The target is the bacterial ribonuclease VapC, with this sequence: MDCQTDGGAGRSHGQGDLAPRTGRQEGAGTCAVSYSLDVNILLYASDKSNPLHTAASGFLQSCMAGSDLFYVAWPTVMGYLRIATHPSIFDEPLTTKEAMANVQTLLDLPHCRCLAEEDGFWETWRELLGETPVRGNLVPDAHLAALLRLHGVGTLYTHDRDFRRFDFLDVRDPLADS

Our starting minibinder is: NKRKEMLEKIIAILTAMIYAVIILREETQKMIREETNEEKKEKLRKLFRKLRDENFELQKEVRKVERELAQ

The predicted pose of the binder on its target:
């Protein structure tokens, strides 16, 4: 199914926002001024067999329907494309065309921006690892954290608790109530 | 309630400031990409880092007010 046809045409604002801060009433004011999403949110939203699918899909729809600026990092996009099309990881893998269409839907949003390694990335990386040493399987997490730090993005929505090690990030779990 | 409304207004103002800083930071980064003089480029890098740091501080202030609002 092409993500562009999932009824995300921008006509409806709300899929019952399940964001972690229900007391803010996201529609009453800007709560998360700028934020990013972990790859797992995107993957769960694309995997109907996953028990977190409904919560992740609802949360992603609220991000797309809202007006708050949010960011996706190129490493996150590439990780999504690799995993969502992987026959050994997804029960029903997407075709590359389907996964790219899902990404395109996000990139077409006026309030979604993509983050790349820019001037100063390596310096930011060294600073981050000096504060929070990581190795092995945590290096991709630190890669995302360094991109967020470089670009001044202080909030990350993820179901993964490993990101809480990065002091500058306000790590929020949008799926905690699922 | 007047207190809740005031806190929401403070969040709105801080949010507008954060977006303004985001725009300035993005323009500064464009200037860095285009600048060929290394001395000027380094001055732009310092400005970019300052704007980044100010943006993080404003985000911290929003979170503090949000926690107060939730009480």
């Amino acid at each position: 199914m092409d993500c562009q046809t999932d009824g995300g045409a921008g006509r409806s604002h709300g899929q019952g926002d399940l964001a972690p801060r229900t007391g803010r009433q996201e529609g009453a004011g800007t709560c998360a001024v700028s934020y990013s999403l972990d790859v797992n949110i995107l993957l769960y939203a694309s995997d109907k067999s996953n028990p977190l699918h409904t919560a992740a899909s609802g949360f992603l729809q609220s991000c797309m329907a809202g007006s708050d600026l949010f960011y996706v990092a190129w490493p996150t996009v590439m990780g999504y494309l690799r995993i969502a099309t992987h026959p050994s990881i997804f029960d029903e893998p997407l075709t590359t065309k389907e996964a790219m269409a899902n990404v395109q839907t996000l990139l077409d949003l006026p309030h979604c921006r993509c983050l790349a390694e820019e001037d100063g990335f390596w310096e930011t990386w060294r600073e981050l690892l000096g504060e929070t040493p990581v190795r092995g399987n945590l290096v991709p997490d630190a890669h995302l954290a360094a991109l967020l730090r470089l670009h001044g993005v202080g909030t990350l929505y993820t179901h993964d608790r490993d990101f809480r090690r990065f002091d500058f990030l306000d790590v929020r779990d949008p799926l905690a109530d699922s | 309630n007047k207190r809740k409304e005031m806190l929401e207004k403070i969040i709105a103002i801080l949010t507008a400031m954060i977006y303004a800083v985001i725009i300035l930071r993005e323009e500064t980064q464009k200037m860095i990409r285009e600048e060929t003089n290394e001395e000027k480029k380094e001055k732009l890098r310092k400005l970019f880092r300052k704007l980044r740091d100010e943006n993080f501080e404003l985000q911290k202030e929003v979170r503090k007010v949000e926690r107060e609002l939730a009480q």

Nobody has measured binding here; every structure and outcome is a computed prediction.

We begin with E26W, on the binder's first helix, where Glu26 rests against the target's Arg113 and forms a salt bridge with it. The predicted grip on the target stays about as it was, so the starting sequence remains our working design. Trp26 lies against the target's Leu69 and Arg113, and its broad ring may make up for the lost charge pairing.

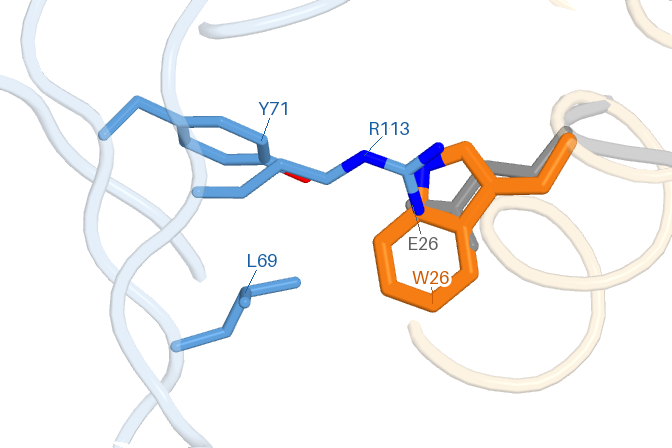
E26W, with the old binder laid onto the new pose: old side chain gray, new one orange, and target residues Leu69, Tyr71 and Arg113 blue. Only one of the repeated predictions is pictured each time, with dashes for its possible hydrogen bonds; some don't hold up in repeat predictions, and the text doesn't count them.

Earlier on that helix, E8Q changes a glutamate that only grazes the target's Gln25. This candidate's predicted affinity stays roughly level with the working design's, and we leave it behind. Gln8 finds no lasting partner, so there is probably little at stake here.

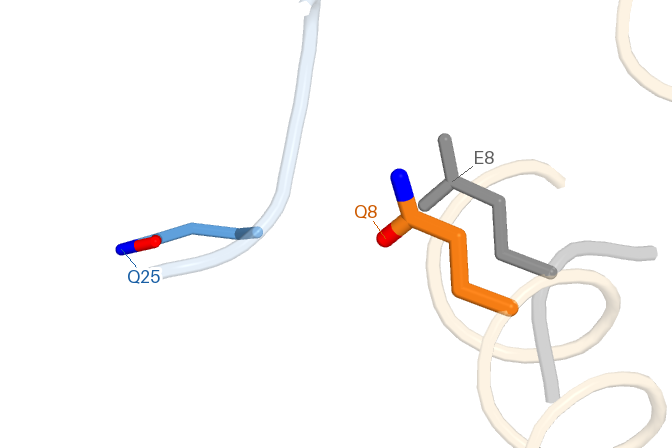
E8Q beside the target's Gln25.

Over on the second helix, F56Q replaces a phenylalanine nestled among the target's Arg149, Gly152, Val153, Gly154 and Phe168. What F56Q does, basically, is cut predicted binding sharply. The binder can no longer be placed reliably on the target. Presumably a flexible polar amide cannot stand in for a flat hydrophobic ring.

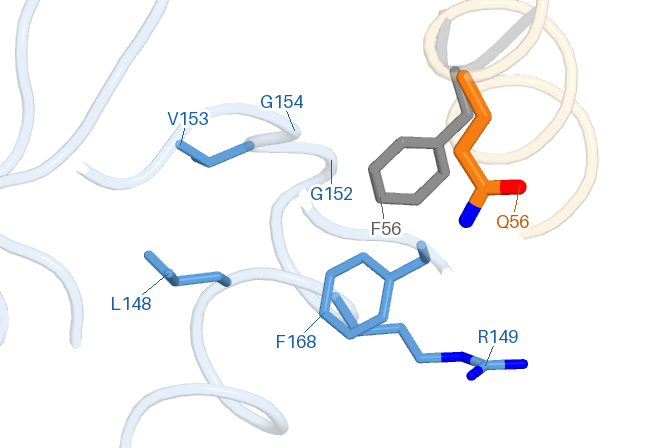
F56Q laid onto the earlier design's pose, with target residues including Arg149, Val153 and Phe168.

Also on the second helix, F48Y adds a hydroxyl to a ring that just brushes the target's Leu150. In this candidate, the modelled interaction is greatly strengthened, and it becomes our working design. Tyr48 makes a hydrogen bond to the backbone of Leu150. The likely explanation is that the ring already sits close by, so the hydroxyl turns a glancing contact into a specific one with little rearrangement.

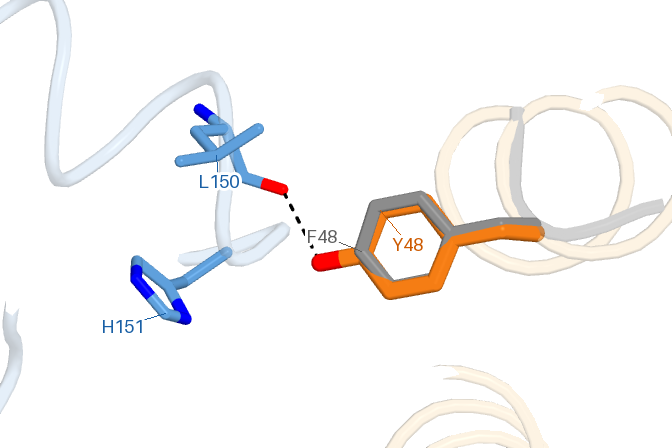
F48Y beside the target's Leu150 and His151.

Back on the first helix, R25I replaces an arginine that leans on the target's His151 and hydrogen-bonds to its backbone. The thing to know about R25I is that it is predicted to weaken the interaction. Ile25 keeps no steady hold on the target, and the binder's Tyr19, Glu26 and Gln29 lose contacts, although its Tyr48 and Asn55 gain some. A short, branched side chain may lack the reach or flexibility this spot calls for.

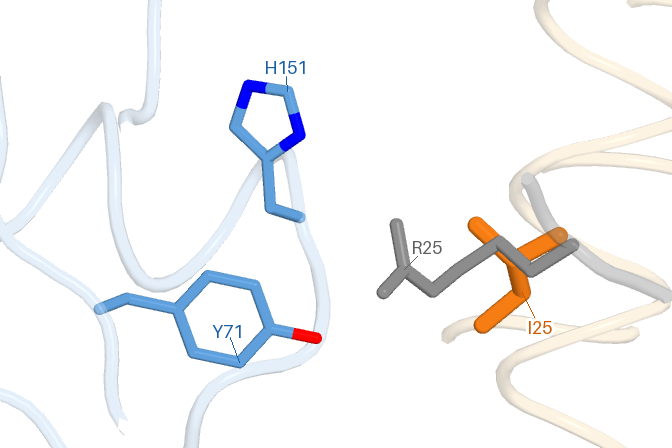
R25I with the target's Tyr71 and His151.

Now the binder is altered by E8K, reversing the charge of a residue that, in the working design, skims the target's Thr22. Its computed grip is much the same, and we keep Glu8. The binder shifts, and its Tyr19 gains a hydrogen bond to the backbone of the target's Val33, but Lys8 has no regular partner. Charge seems to matter little at this position.

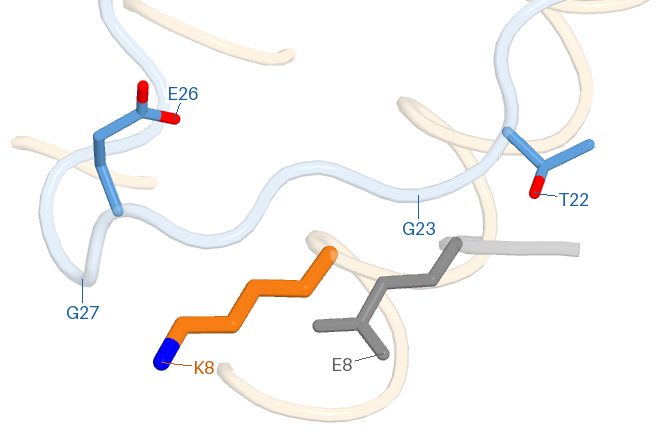
E8K near the target's Thr22, Gly23, Glu26 and Gly27.

Y48L replaces the binder's tyrosine that hydrogen-bonds to the backbone of the target's Leu150. This candidate's expected affinity sinks far below the working design's. Leu48 makes no persistent contact, and several contacts elsewhere are reshuffled. Taken together with phenylalanine, leucine suggests that hydrophobic bulk is insufficient here, and that what counts is a hydroxyl held out far enough to meet the backbone.

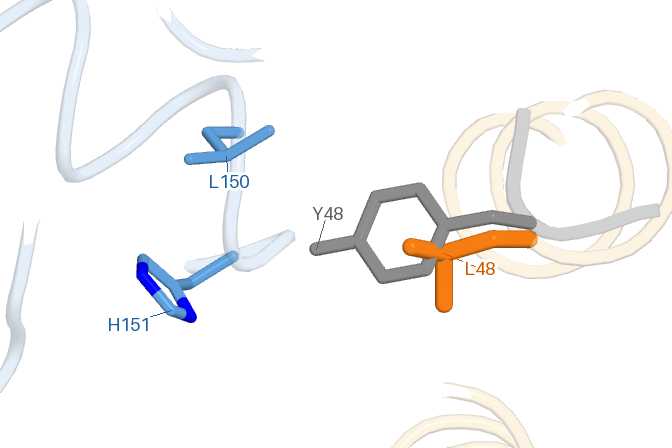
Y48L with the target's Leu150 and His151.

With F56V, a small hydrophobic side chain replaces the binder's ring that lies against the target's Arg149, Phe168 and the loop from Gly152 to Gly154. What this does, basically, is reduce predicted binding a great deal. Val56 scarcely reaches Gly152, the binder moves, and its Thr15, Arg25 and Gln59 lose contacts, while Arg25 and Arg52 pick up new ones. Valine is probably too small to cover this patch.

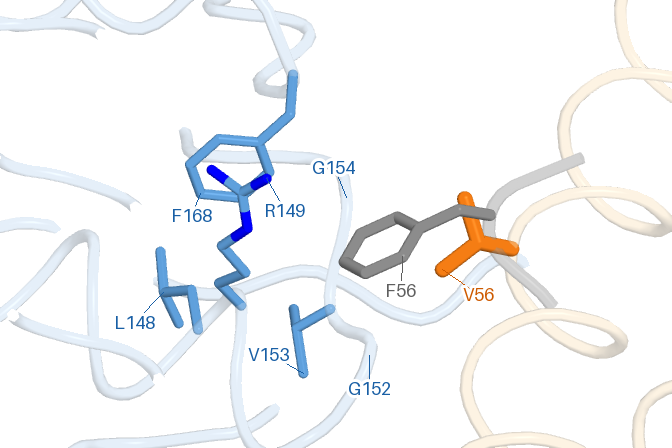
F56V among target residues including Arg149, Gly152 and Phe168.

Next door, N55Q lengthens a binder asparagine that is only lightly in touch with the target's Gly152. In this candidate, the modelled interaction is essentially preserved, and Asn55 stays. Gln55 settles against Gly152 and hydrogen-bonds to its backbone and to the target's Ser34. Meanwhile the binder's Gln59 trades its bond to the target's Gly154 for one to Ser34. The gains may be offset by that trade, or by the cost of ordering a longer side chain.

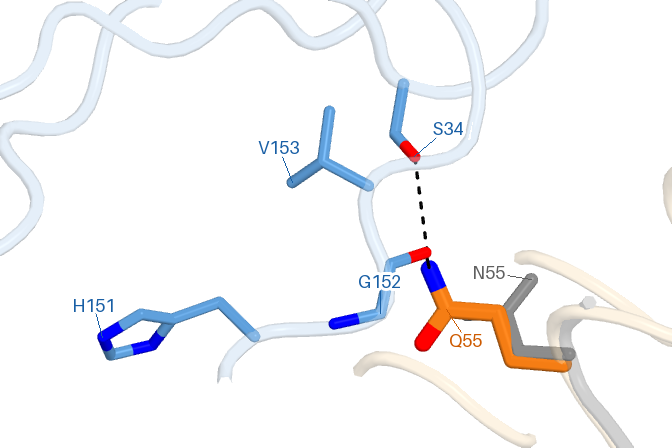
N55Q with the target's Ser34, His151, Gly152 and Val153.

F56Q comes up again, now with Tyr48 in the binder, removing the ring that contacts the target's Arg149, Phe168 and Gly152 to Gly154. The thing to know is that it weakens the predicted interaction severely here too. The binder shifts, Gln56 merely grazes Gly152, and the binder's Gln59 loses its hydrogen bonds to that loop. Tyr48 apparently cannot compensate for the missing ring.

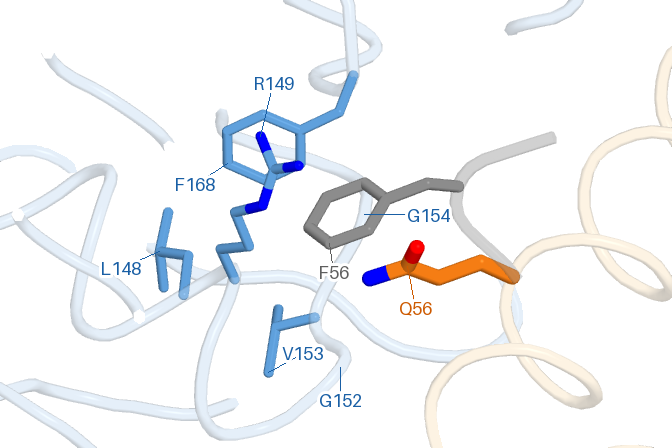
F56Q with target residues including Gly152, Gly154 and Phe168.

On the first helix, the binder is altered by R33L, removing an arginine that forms a salt bridge with the target's Glu118. Its predicted grip is thereby loosened. Leu33 has no stable contact, and the binder's Glu26 sits less snugly against the target's Arg113. The charge pairing probably contributes, and leucine has nothing comparable to offer an acidic loop.

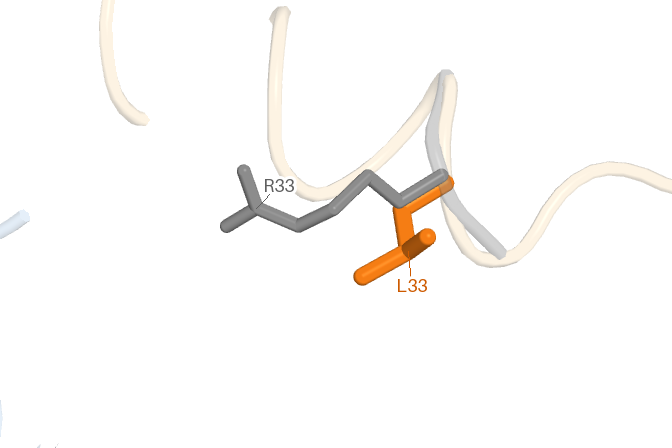
R33L, with the old binder laid onto the new pose and no target residue near enough to draw.

F56H puts a different aromatic ring where the binder's phenylalanine meets the target's Arg149, Phe168 and Gly152 to Gly154. This candidate's computed affinity falls far below the working design's. No trustworthy placement emerges, so we have no new contacts to read. Histidine is smaller and more polar, and alongside valine and glutamine it suggests that this site needs both size and hydrophobicity.

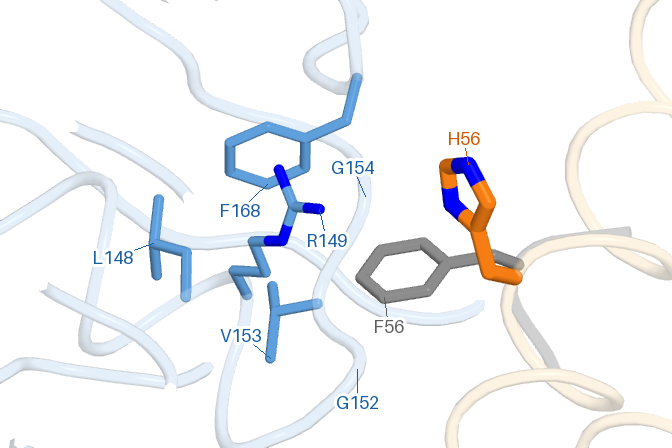
F56H with target residues including Arg149, Val153 and Phe168.

A turn further along, Q59E puts a charge on the binder's glutamine that hydrogen-bonds to the backbone of the target's Gly152 and Gly154. Basically, this leaves predicted binding about where it was, and we keep Gln59. Glu59 bonds to the target's Ser34 instead, while the binder's Tyr19 and Glu26 lose contacts. Charged glutamate cannot donate hydrogen bonds as glutamine does, but accepting one from serine may compensate.

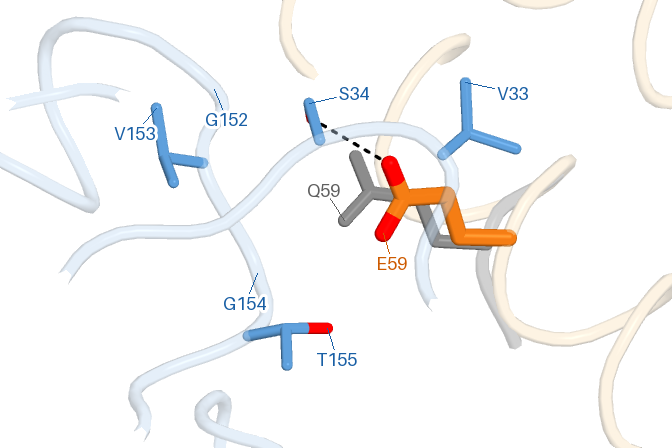
Q59E with target residues including Ser34, Gly152 and Gly154.

E26N shortens and neutralizes the binder's glutamate that lies against the target's Arg113 and pairs with its charge. In this candidate, the modelled interaction is greatly weakened. The binder's position on the target becomes uncertain. Since uncharged tryptophan is tolerated here, albeit in the starting design, charge alone is an unlikely explanation. Asparagine may give up the salt bridge without supplying enough surface to replace it.

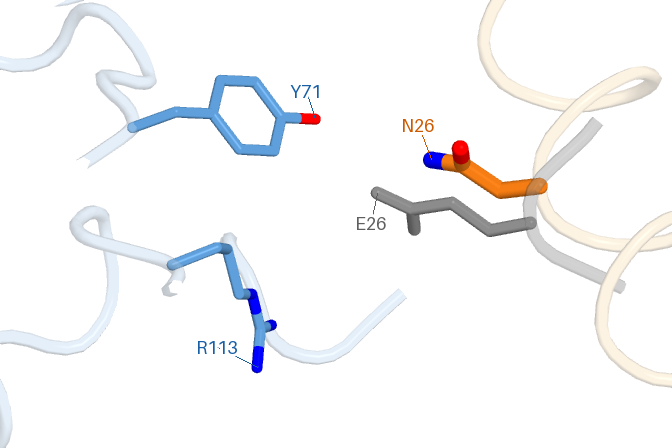
E26N beside the target's Tyr71 and Arg113.

R25M puts methionine in place of the binder's arginine that rests on the target's His151 and bonds to its backbone. The thing to know about R25M is that it strengthens the predicted interaction, so we carry it forward. Met25 only brushes the target's His151 and Gly152. Elsewhere, the binder's Gln29 and Asn55 gain hydrogen bonds to the backbone of the target's Asp119 and Gly152 respectively, while its Glu26 and Gln29 lose some packing. Arginine's hydrogen bond thus looks dispensable. Methionine, unbranched and more flexible than isoleucine, may let its neighbours settle, though its own contacts do not explain the gain.

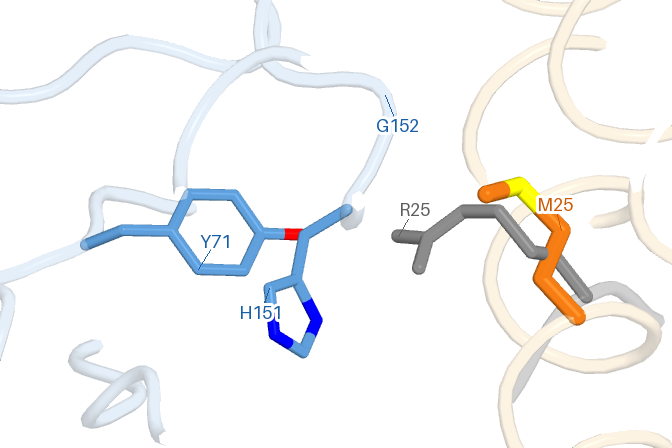
R25M with the target's Tyr71, His151 and Gly152.

The best design overall therefore carries F48Y and R25M, and is predicted to bind far better than the start. Here is its sequence: NKRKEMLEKIIAILTAMIYAVIILMEETQKMIREETNEEKKEKLRKLYRKLRDENFELQKEVRKVERELAQ

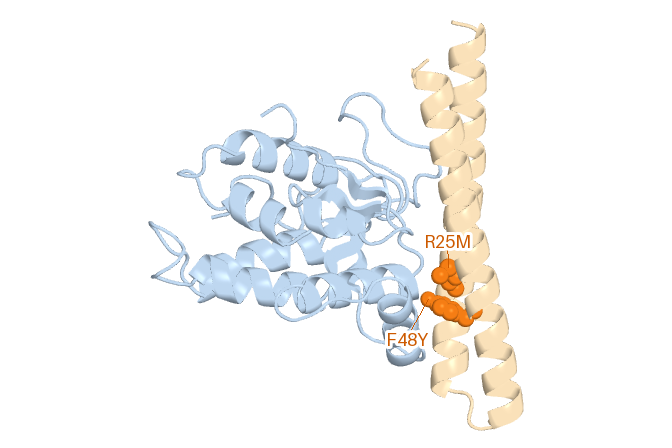
The whole final complex, with the target pale blue, the binder pale orange, and the changed side chains Met25 and Tyr48 as orange spheres.

So what does this target want from a binder? On the second helix, the predictions favor phenylalanine at 56, covering the target's Arg149, Phe168 and Gly152 to Gly154, and tyrosine at 48, reaching the backbone of the target's Leu150. Polar side chains at binder positions 55 and 59 supply hydrogen bonds, with some latitude in their identity.

On the first helix, they favor a long, unbranched side chain at 25, with methionine the best of those tried, and arginine at 33 facing the target's Glu118. Position 26 seems to need a hold on the target's Arg113, through either charge or a broad ring, while position 8 is indifferent to the changes tried.

Other modelled contacts go untested. The binder's Thr15, Ile18, Tyr19 and Ile22 cover the target's Val33 and Leu69, and salt bridges join binder Arg45 to target Asp119, binder Arg63 to target Asp170, and binder Glu66 to target Arg24 and Arg172.

What the predictions tell us to avoid in the binder is a smaller or more polar residue at 56, loss of the hydroxyl at 48, isoleucine at 25, asparagine at 26 and leucine at 33.